# Exploring a nanobody interface with a DUF2249 protein

The target is a DUF2249 domain-containing protein from Actinomycetota.

Target sequence: MNQPVEILPTAPQPAEPAGHACGCGGHDDADPVLDVRTIPHAIRHATVFGAFDAIAPGGSLVIVAPHAPRPLLAQLAERAPVDVEYLVEGPDAWHVRITRRTVD

Starting nanobody binder, numbered sequentially along the chain: QVQLQESGGGLVQAGGSLRLSCAASGSVSNILNMGWYRQAPGKQRELVAAITSAGRAAYANSVKGRFTISRDNAANTVYLQMNSLKPEDTAVYYCNVYLLRSSPGDRDYWGQGTQVTVSS

Predicted complex (target, then binder):
């Protein structure tokens, strides 16, 4: 069993604390970031799907991609209902936050 | 451009049932998720239920077992069957759809809402 986590994600950080680079603190207070530009093409979708499936309902994943990741977003939206927020809209890199719609 | 038309709200006694419908029209070829949110007076809008084009549904814990979401992909219509209604289900219910469009056209669209009132 993993660590107990605070389920109160909103320590109001959904929008704020520009992340921090603590490498050892896997906590719910920052959205995980997956930079798909660094993932070999052959395993990219499987890697993203695995990360997405690991997120608890109500949790979010940020994807960093070289282009708007529309085919990938369509596939994720078929795996579970999602909210999508474009944090950075290119032109060099796209940062997209995908939240699994919560079931409380 | 997408238009959402909700229907089916109204006044019902506790224990009763209602079925909400929301038909999407306009440029609707790429609807991915459809769903229902609700907002009671003085509260924040909350998710009630959502469903993917593949039929995978998610529900708020407060409605599991009582509400069922479904969709007709050919008609671009989502339904919410609400059974065993309680006064705390009283709220304005909003239809929501997520469409994939040209970048950055991915957006949620919202209906104007339909009132559901559950009296004891």
């Amino acid at each position: 069993m993993n660590q107990p986590v605070e389920i109160l994600p909103t320590a109001p950080q959904p929008a704020e604390p520009a992340g921090h680079a603590c490498g050892c603190g896997g906590h719910d207070d920052a959205d995980p970031v997956l930079d798909v530009r660094t993932i070999p093409h052959a395993i990219r979708h499987a890697t993203v799907f695995g990360a997405f499936d690991a997120i608890a309902p109500g949790g979010s994943l940020v994807i960093v991609a070289p282009h708007a990741p529309r085919p990938l977003l369509a596939q994720l939206a078929e795996r579970a209902p999602v909210d999508v927020e474009y944090l950075v809209e290119g032109p060099d890199a796209w940062h997209v936050r995908i939240t699994r719609r919560t079931v409380d | 451009q997408v238009q959402l038309q909700e229907s089916g709200g109204g006044l019902v006694q506790a224990g009763g049932s209602l079925r909400l419908s929301c038909a999407a029209s306009g440029s609707v070829s790429n609807i991915l998720n459809m769903g229902w949110y609700r907002q009671a007076p003085g509260k924040q809008r909350e998710l009630v239920a959502a469903i993917t084009s593949a039929g995978r549904a998610a529900y708020a814990n407060s409605v599991k077992g009582r509400f069922t979401i479904s969709r007709d992909n050919a008609a671009n219509t989502v339904y919410l069957q609400m059974n065993s209604l309680k006064p705390e289900d009283t709220a304005v219910y909003y239809c929501n759809v997520y469409l994939l469009r040209s970048s950055p056209g991915d957006r949620d669209y919202w209906g104007q809402g339909t009132q559901v009132t559950v009296s004891s």

All structures and outcomes here come from computation, not from experiment.

## 1. What does binder Ala50 to Lys do in CDR2?

Result: The candidate ranks far worse than the starting design, which remains the baseline. Ala50 rests against target Pro81, and the lysine version cannot be placed reliably. A long, charged side chain probably does not fit here.

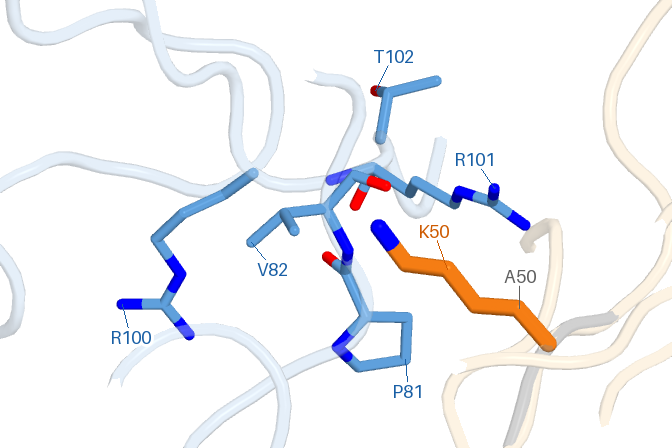
Ala50 to Lys, overlaid on the earlier pose near target Pro81 and Arg101, with the old side chain gray, the new one orange and target residues blue. Throughout, dashed lines are the polar contacts of just the one model drawn; the description keeps to bonds found in a majority of the models.

## 2. How do Ala54 to Asn in CDR2 and Arg101 to Tyr in CDR3 fare together?

Result: The pair is predicted to be neutral and is not kept. Asn54 hydrogen-bonds to the backbone of target Glu78, which alanine only grazes, while binder position 101 loses its backbone hydrogen bond to target Arg70. Gain and loss may cancel.

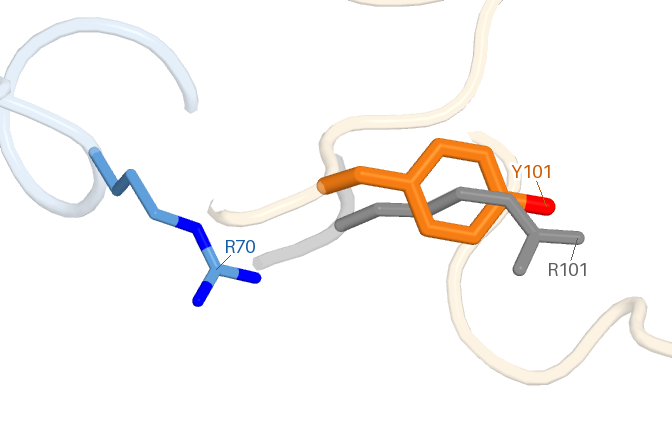
Binder Arg101 to Tyr beside target Arg70.

## 3. What follows from Ser29 to Asp in CDR1?

Result: The ranking is about the same, so the baseline stands. Neither side chain contacts the target consistently, which may explain the indifference to charge.

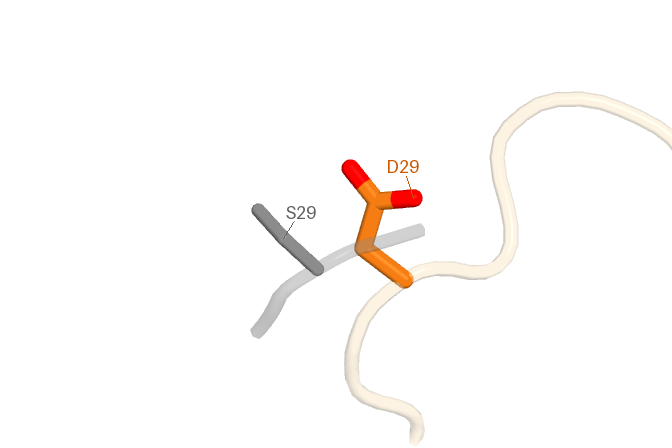
Ser29 to Asp, with no target residue near enough to draw.

## 4. What is the effect of Ser102 to Thr in CDR3?

Result: Predicted affinity holds level, and serine stays. Serine only brushes target Arg70, whereas Thr102 hydrogen-bonds to it through the backbone. Binder Asp108 loses its salt bridge to target Arg101, perhaps offsetting this.

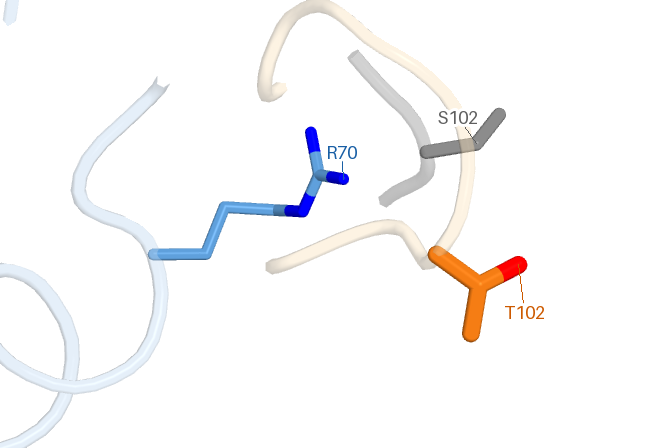
Ser102 to Thr beside target Arg70.

## 5. What happens with Ser53 to Ile in CDR2 and Tyr98 to Lys in CDR3?

Result: The candidate ranks worse and is dropped. In the baseline, Ser53 hydrogen-bonds to target Glu78 and Tyr98 lies against target Val84. Isoleucine lacks the hydroxyl for that bond, but with two substitutions and no dependable pose, the cause is uncertain.

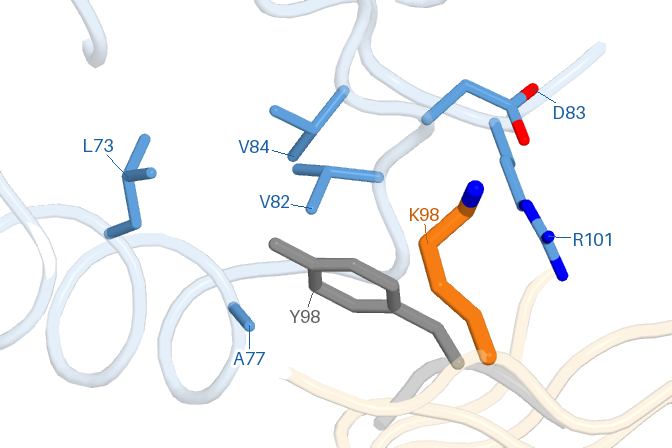
Tyr98 to Lys near target Val82, Asp83 and Val84.

## 6. How does Ser103 to Tyr fare in CDR3?

Result: This substitution is predicted to be deleterious, leaving the baseline unchanged. Ser103 lightly touches target Ala68, Arg70 and Trp94. Tyrosine yields no trustworthy pose, possibly because its ring is too bulky here.

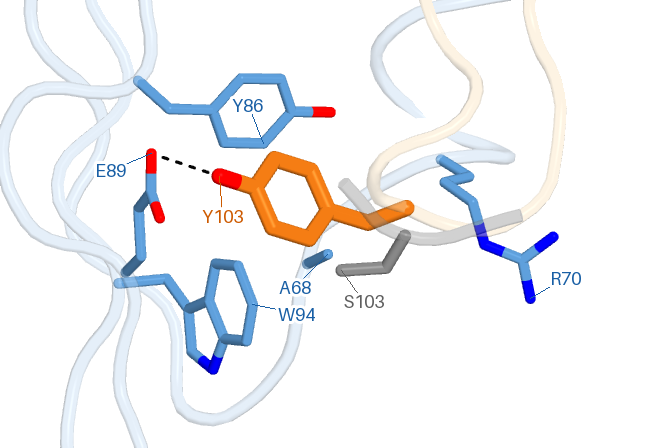
Ser103 to Tyr near target Arg70, Glu89 and Trp94.

## 7. What do Tyr98 to Lys and Ser102 to Gln do together in CDR3?

Result: The modelled interface improves, and both substitutions enter the baseline. Lys98 trades tyrosine's contact with target Val84 for packing on Val82 and Asp83 and a salt bridge to Asp83, despite the like charge of target Arg101 nearby. The Gln102 backbone hydrogen-bonds to target Arg70.

Elsewhere, binder Arg101 gains a salt bridge to target Glu89, and binder Asp108 loses its own to target Arg101. Neither substitution is isolated, though the contrast with candidate 5 suggests that Ile53 was the difficulty there.

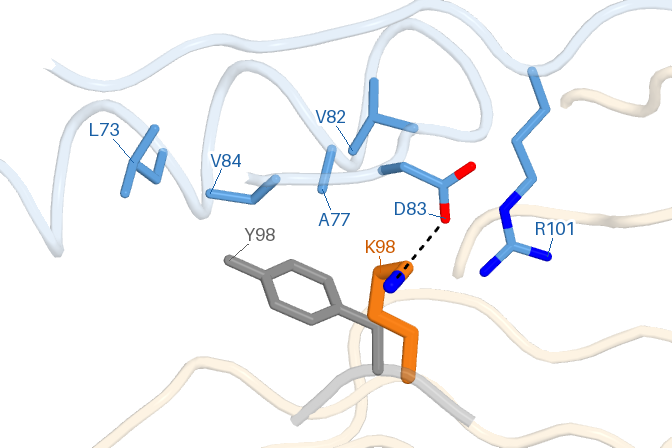
Tyr98 to Lys near target Val82, Asp83 and Arg101.

## 8. What does Thr52 to Tyr do in CDR2?

Result: Predicted affinity falls sharply, so threonine stays. Thr52 nestles among target Ala77, Glu78, Ala80 and Pro81 and hydrogen-bonds to the Glu78 backbone. Tyrosine gives no reliable pose, suggesting too little room for a ring.

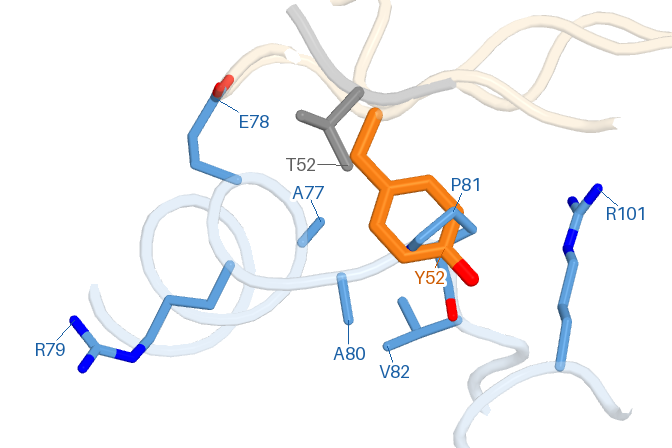
Thr52 to Tyr, overlaid on the earlier pose near target Ala77, Glu78 and Pro81.

## 9. What follows from Leu32 to Tyr in CDR1?

Result: The substitution is computed to be unfavorable and is discarded. Leucine contacts target Ala74 and Ala77. Tyrosine keeps Ala77 and reaches Val82 and Val84, while binder Lys98 loses its packing on Val82. The ring may crowd its neighbor, though the contacts offer no clear explanation.

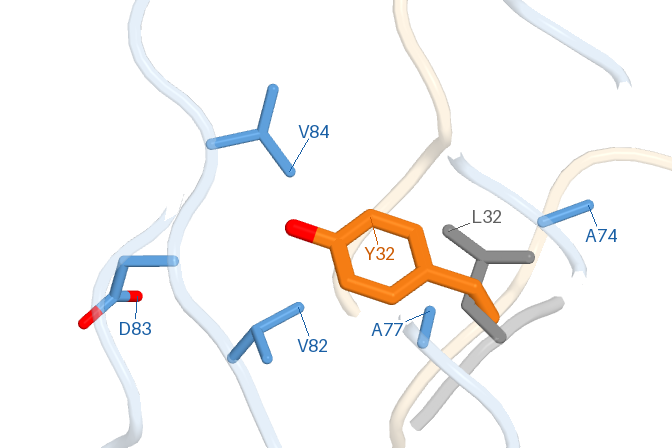
Leu32 to Tyr near target Ala74, Ala77, Val82 and Val84.

## 10. How do Asn33 to Lys in CDR1 and Leu100 to Ala in CDR3 fare together?

Result: The candidate ranks far worse, and neither substitution is kept. Asn33 hydrogen-bonds to the backbone of target Ala77 and Val82 and touches Pro81, while Leu100 leans on target Arg70. No convincing pose emerges. Losing either the short amide or the hydrophobic bulk could be responsible.

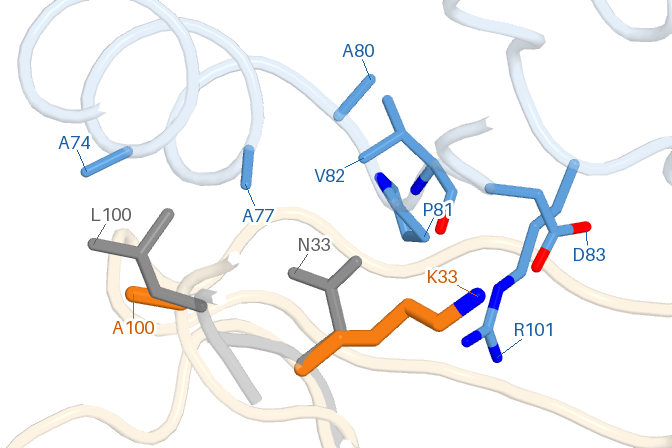
Asn33 to Lys and Leu100 to Ala, overlaid on the earlier pose near target Ala77, Pro81 and Val82.

## 11. What happens with Tyr59 to His in CDR2 and Asn96 to Ser in CDR3?

Result: The modelled interface deteriorates, and the baseline stands. Position 59 only skims target Val103 with either residue. Asn96 hydrogen-bonds to target Arg101, but the shorter serine makes no lasting contact. That loss is a plausible cause, although untested alone.

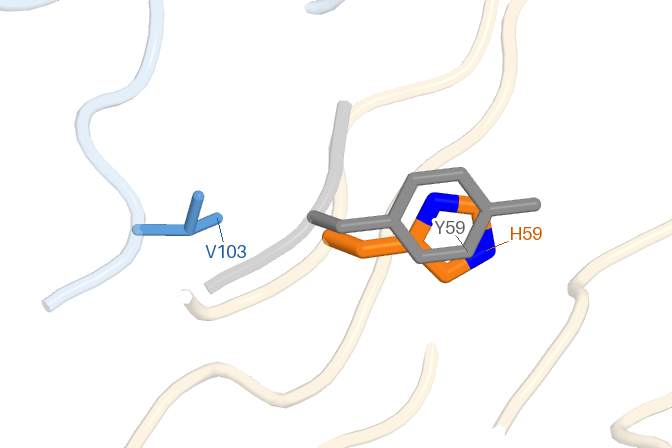
Tyr59 to His beside target Val103.

## 12. What does Pro104 to Gly do in CDR3?

Result: Predicted affinity rises, and Gly104 joins the baseline. Proline has no consistent target contact, whereas the glycine backbone hydrogen-bonds to target Glu89. Glycine adds flexibility and a backbone NH, which probably let the loop settle against the target's strands.

The pose shifts too. Binder Leu100 gains packing on target Val84 and Tyr86, while binder Asn33 gives up its bond to the backbone of target Ala77.

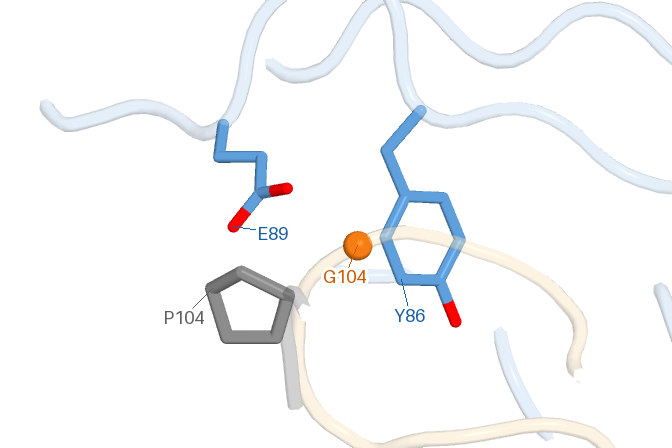
Pro104 to Gly near target Tyr86 and Glu89, with the old binder overlaid on the new pose.

## 13. What is the effect of Ala58 to Glu in CDR2?

Result: The substitution is predicted to be beneficial and is carried forward. Alanine only grazes target Pro81 and Val103. Glutamate packs against Pro81 and forms a salt bridge with target Arg100, so greater reach, charge or both may help.

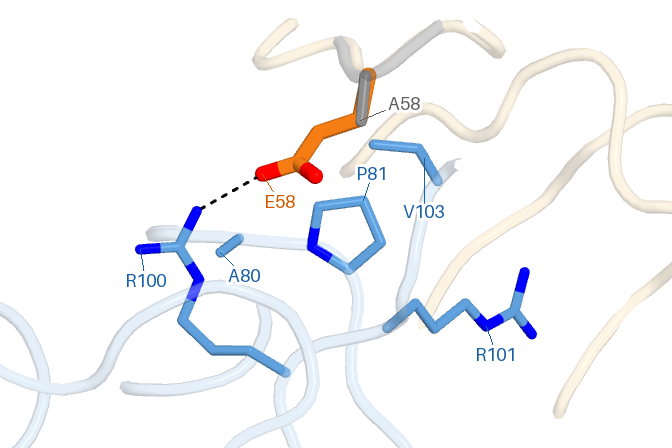
Ala58 to Glu near target Pro81 and Arg100.

## 14. How does Ser103 to Asp fare in CDR3?

Result: The candidate ranks far worse, so serine remains. In this baseline, Ser103 hydrogen-bonds to target Glu89. Aspartate keeps only a faint contact, probably because the two carboxylates repel, and binder Leu100 loses its packing on target Tyr86. With candidate 6, this suggests a need for a small, uncharged residue.

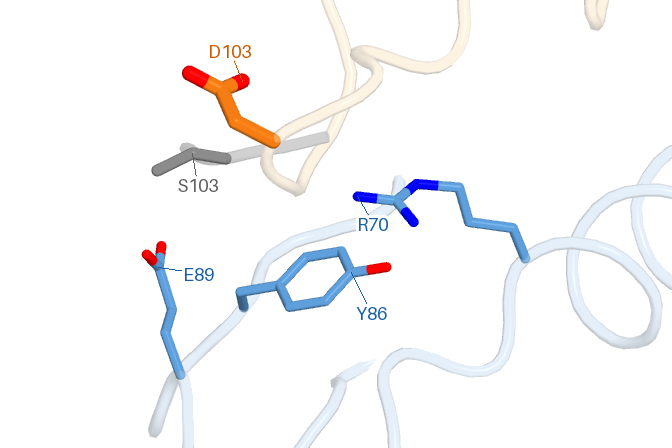
Ser103 to Asp near target Arg70, Tyr86 and Glu89.

## 15. What follows from Thr52 to Phe in CDR2?

Result: The substitution is computed to be strongly unfavorable and is not kept. Phenylalanine cannot make threonine's side-chain hydrogen bond to the backbone of target Glu78, and it gives no dependable pose. As with tyrosine, the space between target Ala77 and Pro81 seems too tight.

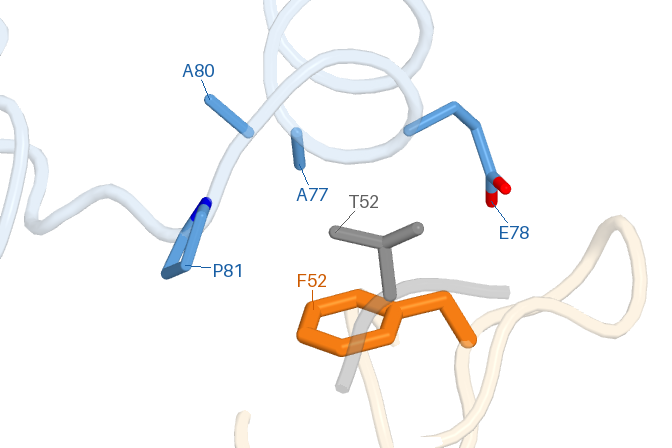
Thr52 to Phe near target Ala77, Glu78, Ala80 and Pro81.

## 16. What do Glu58 to Ile in CDR2 and Gln102 to Asp in CDR3 do together?

Result: The pair ranks better and becomes the baseline. Ile58 gives up the salt bridge to target Arg100 but packs against target Pro81, Arg101 and Thr102, hinting that filling this space matters more than charge. Asp102 forms a salt bridge with target Arg70, which glutamine by now only brushes.

Binder Gly104 also gains a backbone-to-backbone bond with target Tyr86, while binder Asn96 loses its bond to target Arg101. The two substitutions' contributions cannot be separated.

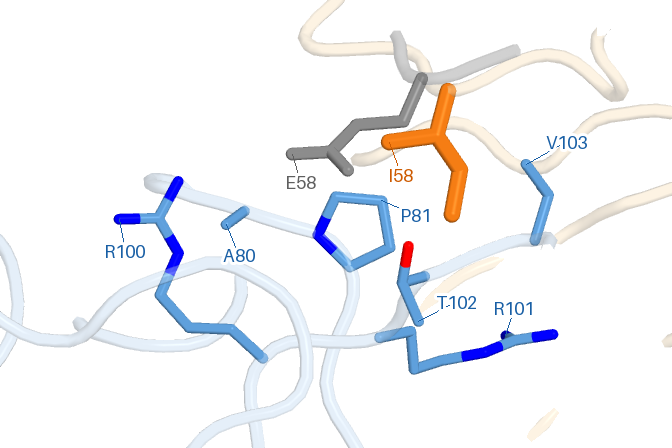
Glu58 to Ile near target Pro81, Arg101 and Thr102.

## 17. What happens with Ser103 to Asp and Gly105 to Tyr in CDR3?

Result: Predicted affinity falls steeply, and the baseline stands. Gly105 only skims target Val84 to Tyr86, whereas Tyr105 packs on Tyr86, Glu89 and Trp94 and hydrogen-bonds to Glu89. However, position 103 loses its bond to Glu89, the pose shifts, and CDR1 loses contacts with target Arg70, Val84 and Arg101. Asp103 is the likely culprit given candidate 14, leaving tyrosine's own effect unknown.

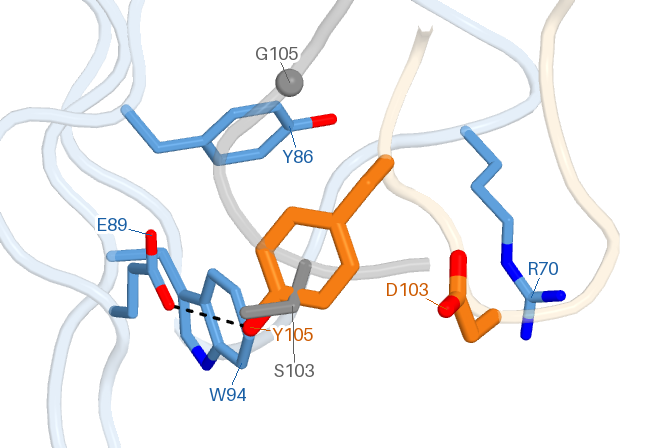
Gly105 to Tyr and Ser103 to Asp near target Tyr86, Glu89 and Trp94, with the old binder overlaid on the new pose.

## The final design

Candidate 16 is the best overall and ranks far better than the start, with a confidently modelled interface. Its net substitutions are Ala58 to Ile, Tyr98 to Lys, Ser102 to Asp and Pro104 to Gly.

Final sequence: QVQLQESGGGLVQAGGSLRLSCAASGSVSNILNMGWYRQAPGKQRELVAAITSAGRAIYANSVKGRFTISRDNAANTVYLQMNSLKPEDTAVYYCNVKLLRDSGGDRDYWGQGTQVTVSS

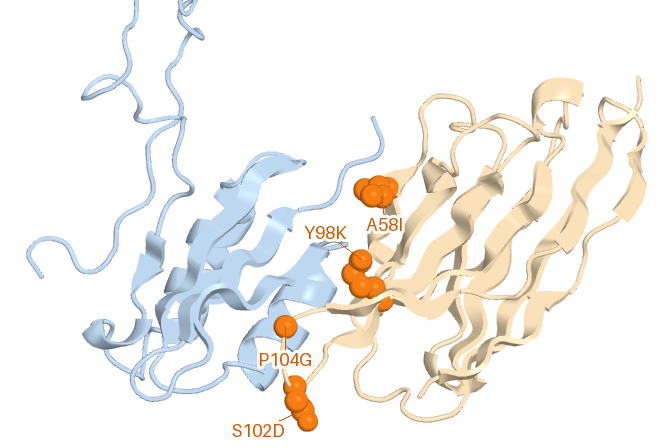
The final complex, with the target pale blue, the binder pale orange and side chains that differ from the start as orange spheres.

## What this target wants from a binder

Around target Ala77 to Val82, the predictions favor compact binder residues: Ala50 against Pro81, Thr52 bonded to the Glu78 backbone and, less certainly, Asn33 bonded to the Val82 backbone. Binder position 58 benefits from more reach than alanine offers, and aliphatic Leu32 and Leu100 cover target Val84.

In CDR3, the favored designs pair binder Lys98 with target Asp83 and binder Asp102 with target Arg70, though neither was tested alone. A small hydroxyl side chain at binder position 103 meets target Glu89, and glycine at 104 allows backbone bonding to Glu89 and Tyr86.

The predictions argue against lysine at binder position 50, aromatic rings at 52, tyrosine at 32, and bulk or negative charge at 103.